# Antibody side-chain swaps against GroES

The target is the co-chaperonin GroES from Streptococcus anginosus.

Target sequence: MLKPLGDRVVLKVEEKEQKVGGFVIAGAGQDATKTAKVVAAGDGIRTLNGELVAPSVKAGDTVLVESHAGIEVKDGEEKYLVVNEANILAIVE

Starting antibody Fv, numbered sequentially along each chain: VH: EVQLVESGGGLVQPGGSLRLSCAASGFTYSSLAMHWVRQAPGKGLEWVASIKTVIDRTYYADSVKGRFTISADTSKNTAYLQMNSLRAEDTAVYYCARRKRGEGLAYWGQGTLVTVSS VL: DIQMTQSPSSLSASVGDRVTITCRASQSIHNFLAWYQQKPGKAPKLLIYSASSLASGVPSRFSGSRSGTDFTLTISSLQPEDFATYYCQQYDSYPLTFGQGTKVEIK

Backbone model:
Amino acid sequence: MLKPLGDRVVLKVEEKEQKVGGFVIAGAGQDATKTAKVVAAGDGIRTLNGELVAPSVKAGDTVLVESHAGIEVKDGEEKYLVVNEANILAIVE
Amino acid sequence: EVQLVESGGGLVQPGGSLRLSCAASGFTYSSLAMHWVRQAPGKGLEWVASIKTVIDRTYYADSVKGRFTISADTSKNTAYLQMNSLRAEDTAVYYCARRKRGEGLAYWGQGTLVTVSS
Amino acid sequence: DIQMTQSPSSLSASVGDRVTITCRASQSIHNFLAWYQQKPGKAPKLLIYSASSLASGVPSRFSGSRSGTDFTLTISSLQPEDFATYYCQQYDSYPLTFGQGTKVEIK
């Protein structure tokens, strides 16, 4: 299991599947944003006075993230995206 | 107090149509995401459709694609399920449900019965 | 589509028993699994989300665990109000799918 550091957030990207005549269309990368579920969030960053500030998202949130943000990581057969909190635009659900 | 209230169920003949409503109140969020789950008499739970209004996305079970349409009016905090070309196997209690932030479907309505019979 | 195979279909137990219900996903669903309790004539009630996290207001005798694609709901000491039907549900990907349910009956 990935344990993100600092303000990093581990996401599972929700695949947008489009089918035409039984075929899956690979066009999702043209969207400016994509939807993902938060798997884990880092402990946060420390302020100048030493206070730990956690990310604004938590495990279980569904979020909107910039399409090209982050780094893909595999853990066995499970795929994740690791982003910084700043790349997360909104909580969707 | 968080509340979901379904309405619009009833008896309808095969091939007919009904529109279900799910009114939400008591939520602190402005966005509306909603899920419909049905349960045939004596059977298990079956997911039917979902809408996420923030991203303008809808999702359907294969059994209802092309016949059912989910929609929402965020100004009224209400989601709708338009059910066309109804079949006997669509007979069920229809629940609307919503996630509590970060959790599963924590909020459920009381359910509304749809009976499709001659 | 992800199939959720739940077992057993039913079981009989006494108050105070430890009860274990299992659910197997046909592929990885990460930790995106929920457990629900349903009593006759009532809407389902969320018990567990994210495989092992206890939902608000749910007694601590309920717990969930994951091993790969195998998920377990455990009731450590069954109470009279726990006689119900239990469902697992994956929310990793659409279509969302439920297990077929496990009816827990009084012995």

Every structure and outcome described here was computed, not measured.

## VH S31E, R57Y, G102L and VL F32R

In the starting design, VH R57 formed a salt bridge with target D31 and lay against target K16, while VL F32 rested on target K12, K37 and V39. VH G102 grazed target residues 59–61, and VH S31 had no lasting contact.

The candidate ranked far lower and could not be placed reliably. An arginine between two target lysines may have been repelled, though any of the four swaps could have contributed.

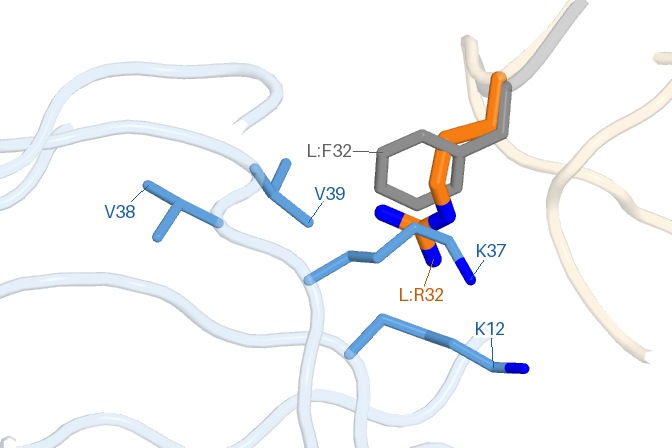
VL F32R, overlaid on the earlier pose, beside target K12, K37 and V39, with the old side chain gray, the new one orange and the target blue. Only one of the repeated predictions is pictured each time, with dashes for its possible hydrogen bonds; a bond that most other predictions lack is treated as absent in the text.

## VH A33V, G102W and VL H30K, S93T

VH A33 touched target E93, and VH G102 skimmed target residues 59–61. VL H30 lay against target K12, E78 and Y80, with VL S93 just reaching K12.

These swaps ranked far below the start, leaving the binding mode uncertain. Tryptophan may have been too bulky for a site that held glycine close to the target.

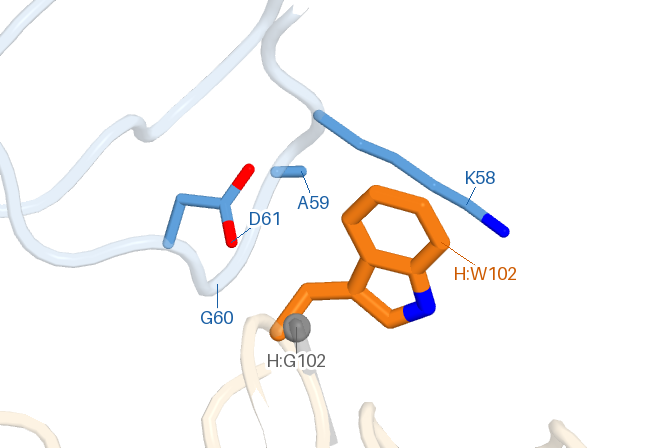
VH G102W with target K58, A59, G60 and D61.

## VH L32K, K52R and VL Y91D

VH K52, in CDR-H2, made salt bridges with target E14 and E93, whereas VH L32 had no stable partner. VL Y91, in CDR-L3, leaned on target K37 and hydrogen-bonded to it through the backbone.

The candidate ranked higher and became the working design. VH R52 kept both bridges and added packing on E93, VL D91 gained a salt bridge with K37, and VH K32 brushed target V92. Better charge pairing plausibly outweighed the hydrogen bonds lost by VH H35 and R99.

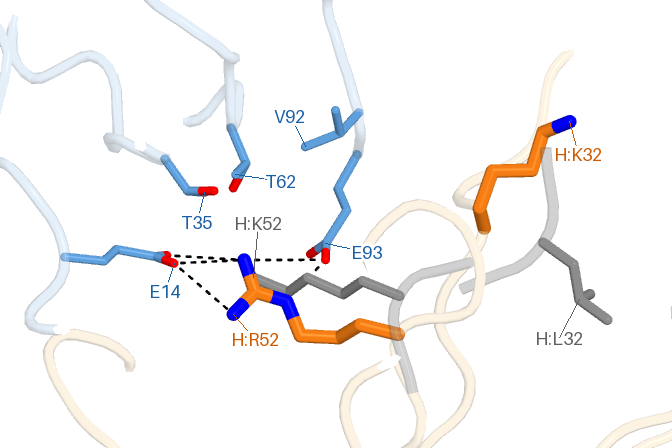
VH K52R and L32K near target E14, V92 and E93.

## VH V54N and VL S28K, S93N

VH V54 sat against target V92, and VL S28 touched and hydrogen-bonded to target E78. VL S93 no longer had a partner.

The ranking fell far below the working design, and no dependable pose emerged. Polar asparagine may have spoiled the hydrophobic contact between the two valines.

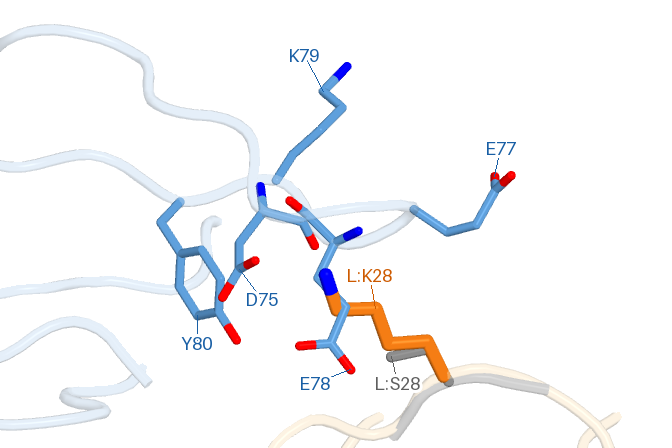
VL S28K, overlaid on the earlier pose, near target D75, E77 and E78.

## VH R52Y and VL F32Q

VH R52 bridged target E14 and E93, while VL F32 covered target K12, K37, V38 and V39.

This pair ranked much lower. VH Y52 only grazed V92 and E93 on the target, and VL Q32 held K37 alone, through packing and a hydrogen bond. That bond was probably poor compensation for two salt bridges and a broad aromatic contact.

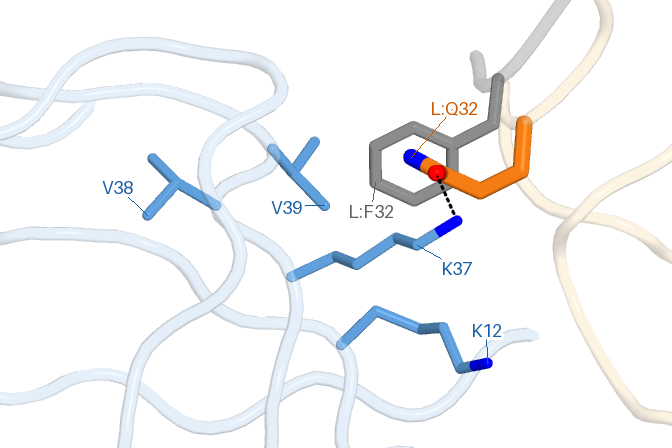
VL F32Q with target K12, K37, V38 and V39.

## VH R52S, R99K, R101K and VL D92Y

VH R52 paired with target E14 and E93, and VL D92 with target K12. In CDR-H3, VH R99 bonded to the backbone of target G60, while VH R101 engaged target S56, K58 and D61.

The candidate ranked far lower, without a trustworthy pose. Serine and tyrosine cannot form salt bridges, and lysine offers fewer hydrogen bonds than arginine, so several polar links may have weakened together.

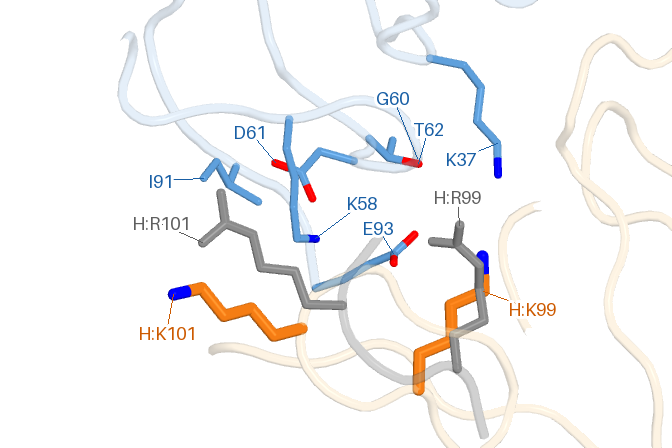
VH R101K and R99K near target K58, G60, D61 and E93.

## VL N31Y and D91I

VL N31 lightly touched target M1 and V39. VL D91 held target K37 by a salt bridge and a backbone hydrogen bond.

The ranking was essentially unchanged, and neither swap was kept. In a shifted pose, VL Y31 lay on V39 and bonded to its backbone, while VL I91 retained only the backbone bond. Either the gains offset the lost bridge or that bridge mattered little.

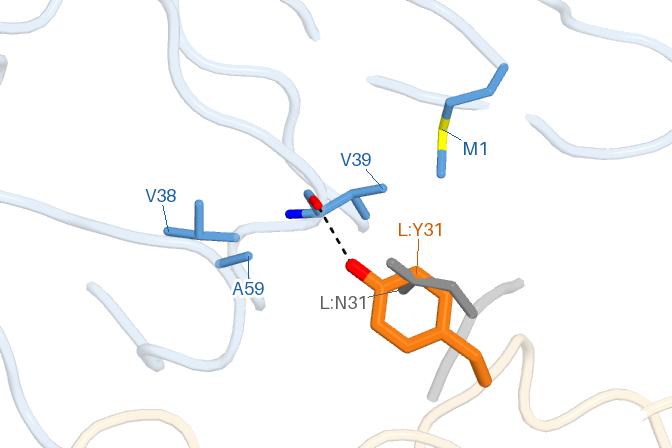
VL N31Y beside target M1, V38 and V39.

## VL H30N, F32W and D92Y

VL H30 contacted target K12, E78 and Y80, and VL F32 spanned target K12 and residues 37–39. VL D92 made a salt bridge and a backbone bond with K12.

Together the swaps ranked far lower, and the complex could not be modelled with confidence. Two larger rings may have crowded the area around K12.

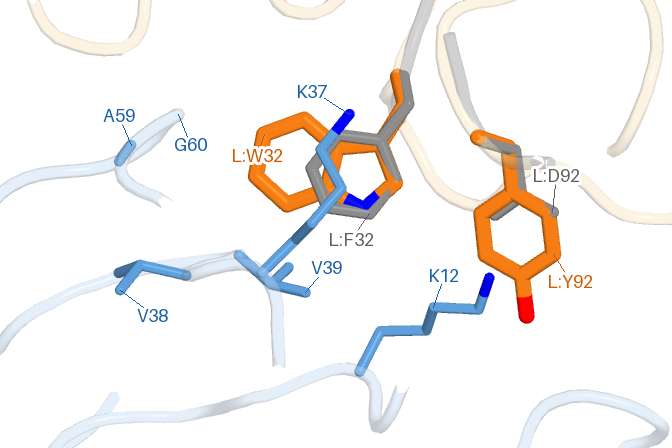
VL F32W and D92Y, overlaid on the earlier pose, near target K12, K37 and V39.

## VH R57W and VL S28R, Y94F, L96Y

VH R57 pressed against target K16, setting two positive charges close together. VL S28 hydrogen-bonded to target E78, and VL Y94 and L96 had no persistent contacts.

This candidate ranked higher, and all four swaps entered the working design. The pose shifted, with VH W57 lying on target K16 and T35 and VL R28 on E78. VL F94 and Y96 just reached target E14 and E93, respectively. Replacing repulsion with a ring that could cover the lysine's hydrocarbon stem may have helped, although no swap was tested alone.

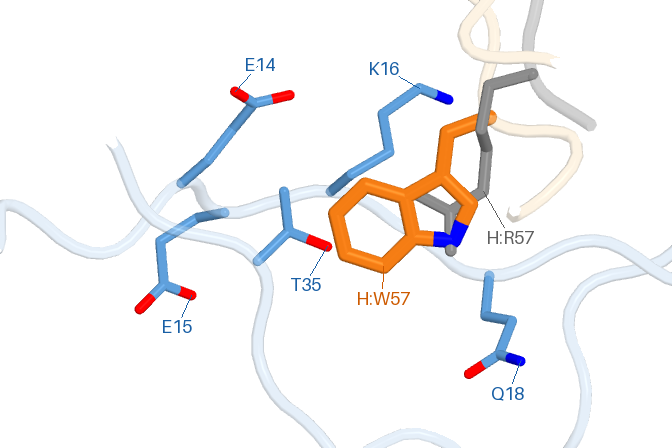
VH R57W near target E14, K16 and T35.

## VH R52L, Y59L and VL D92N

VH R52 still bridged target E14 and E93, as VL D92 did target K12. VH Y59 made no regular contact.

A far lower ranking followed, with a different pose. VH L52 met target K37, VL N92 bonded to the backbone of target A41 and A59, and VH L59 remained free. Removing charged anchors from both chains may have let the antibody settle elsewhere.

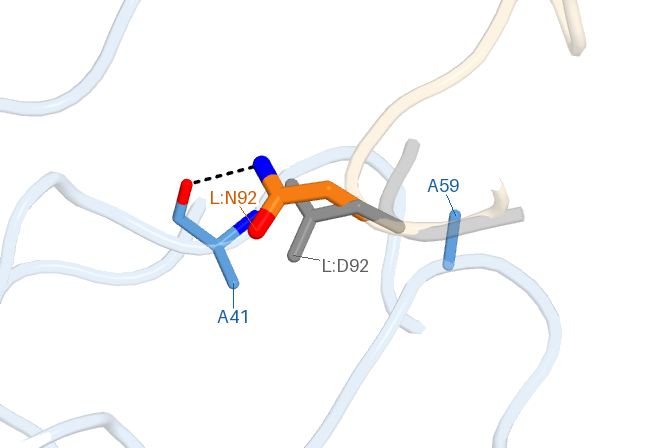
VL D92N beside target A41 and A59, with the old binder overlaid on the new pose.

## VH T58K and G102N

VH T58 brushed target K19, and VH G102 skimmed target residues 58–61.

The candidate ranked well below the working design. The pose moved, leaving VH K58 without a partner and VH N102 faintly touching target K74 and G76. Contacts with target V92 and E93 were lost. As with leucine and tryptophan, there may have been no room for a side chain at VH 102.

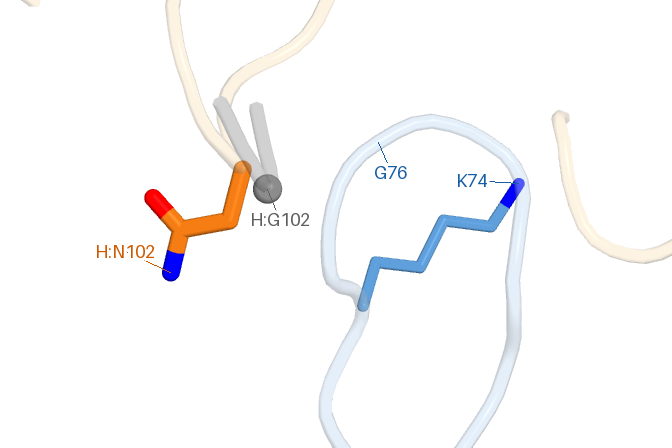
VH G102N near target K74 and G76, with the old binder overlaid on the new pose.

## VH R99H and VL D92L

VH R99 formed a salt bridge with target E93 but also lay near positive target K37. VL D92 had its salt bridge and backbone bond with target K12.

The pair ranked higher and was carried forward. VH H99 only grazed E93, which now paired with VH K32 and lost its links to VH A33, H35 and R52. VL L92 packed against K12. Relief of repulsion and added nonpolar contact may have helped, but VH R52 now lay near K37, so the contacts explain the gain only partly.

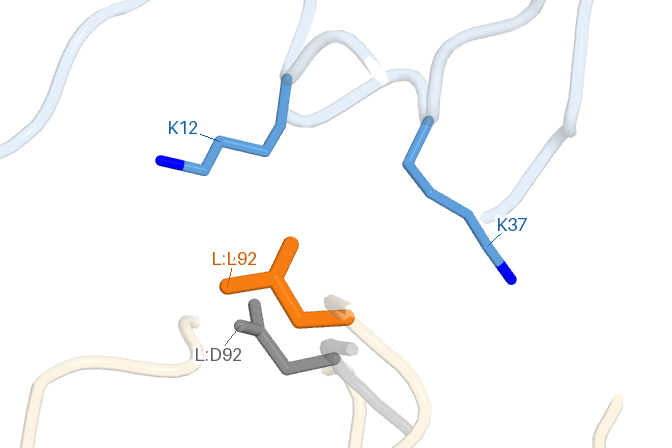
VL D92L with target K12 and K37.

## VH R52Y, V54I and W57K

In this CDR-H2 loop, VH R52 bridged target E14 and touched target T35. VH V54 rested on target L64 and V92, and VH W57 on target K16, D31 and K34.

The candidate ranked lower and was set aside. VH Y52 hydrogen-bonded to E14 and packed broadly, VH K57 bridged D31, and VH I54 lost contact. The new interactions apparently did not replace the original charge pair and the valine and tryptophan packing.

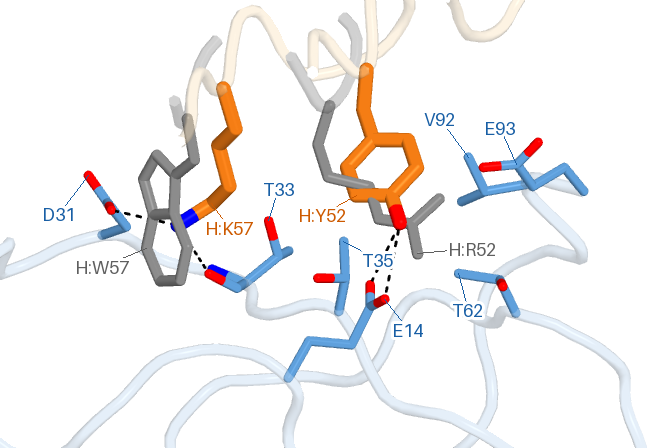
VH R52Y and W57K near target E14, D31, T35 and V92.

## VH M34I, T53P, R101Y and VL R28S

VH R101 bridged target D61, bonded to the backbone of target S56 and touched target I91 and E93. VL R28 bridged target D75 and lay on E78. VH M34 and T53 had no steady partners.

The swaps ranked far lower. VH Y101 touched E93 and hydrogen-bonded to target K58, while VL S28, VH I34 and VH P53 made no lasting contact. Losing two salt bridges probably hurt, and proline may have reshaped CDR-H2, where VH V54 lost its packing.

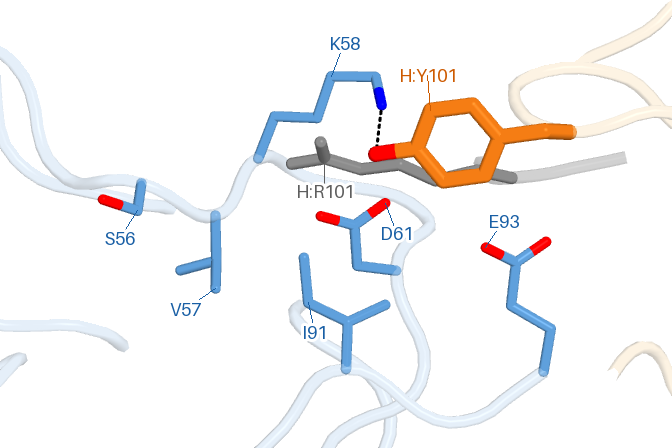
VH R101Y with target S56, K58, D61 and E93.

## VH I55E, K100T, R101L and VL Y96F

VH I55 lay on target K34 and T35, and VH R101 held target S56 and D61. VL Y96 grazed target E14 and K37, while VH K100 was unengaged.

The candidate ranked far lower, with no credible placement. Leucine could not reproduce the arginine's polar bonds, and glutamate may have suited the isoleucine's packing site poorly.

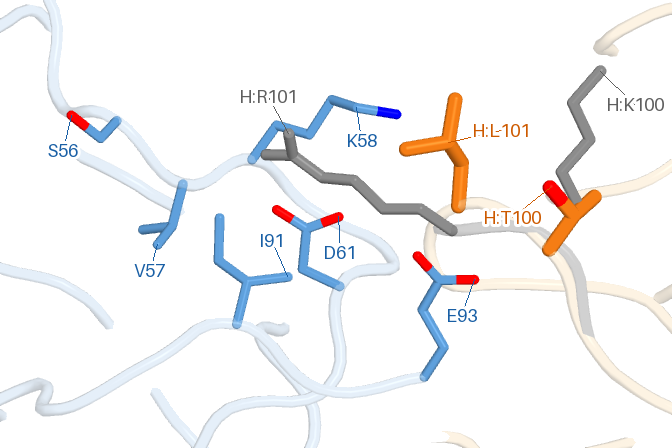
VH R101L and K100T, overlaid on the earlier pose, near target S56, D61 and E93.

## VH R52Y and VL F32V, L92I

VH R52 paired with target E14, VL F32 covered target K37, V39 and G60, and VL L92 touched target K12.

This combination ranked far lower. VH Y52 again hydrogen-bonded to E14 and VL I92 kept K12, but VL V32 only brushed target V38. VH K32 also lost its bridge to target E93. Valine was probably too small to replace the ring.

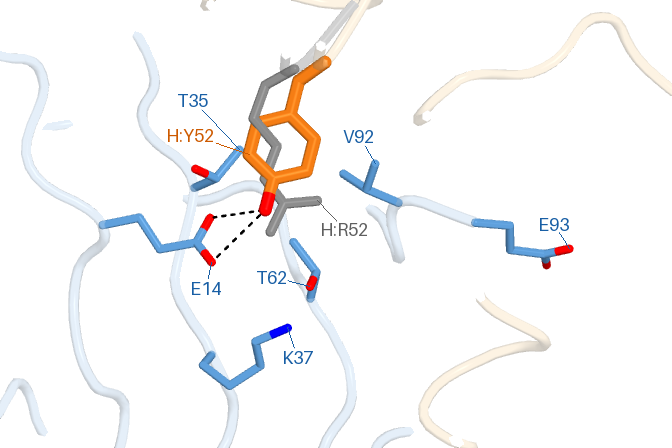
VH R52Y near target E14, T35, T62 and V92.

## What the predictions favor against GroES

The best design carried VH L32K, K52R, R57W and R99H with VL S28R, Y91D, D92L, Y94F and L96Y. It ranked far higher than the start and had a confidently predicted interface.

Final sequence: VH: EVQLVESGGGLVQPGGSLRLSCAASGFTYSSKAMHWVRQAPGKGLEWVASIRTVIDWTYYADSVKGRFTISADTSKNTAYLQMNSLRAEDTAVYYCARHKRGEGLAYWGQGTLVTVSS VL: DIQMTQSPSSLSASVGDRVTITCRASQRIHNFLAWYQQKPGKAPKLLIYSASSLASGVPSRFSGSRSGTDFTLTISSLQPEDFATYYCQQDLSFPYTFGQGTKVEIK

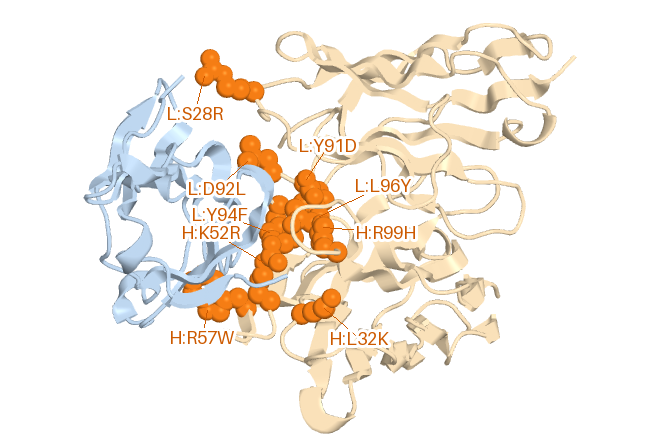
The final complex, with the target pale blue, the binder pale orange and side chains that differ from the start as orange spheres.

Because swaps always came in groups, the preferences at single positions are inferences. The predictions favor positive side chains facing the target's acids: VH K32 at E93, VH R52 at E14, VH R101 at D61 and VL R28 at D75.

Around the target's lysines they favor aromatic or aliphatic packing: VH W57 on K16, VH I55 on K34, VL F32 on K37 and VL L92 on K12. VH V54 covers target L64 and V92, and VL H30 engages target Y80. VL 91 kept a backbone bond to target K37 as tyrosine, aspartate or isoleucine, suggesting more freedom there.

The changes to avoid are replacing VH R52 with an uncharged residue, replacing VH V54, VH R101 or VL F32, and adding a side chain at VH G102. Every candidate containing one of these ranked lower.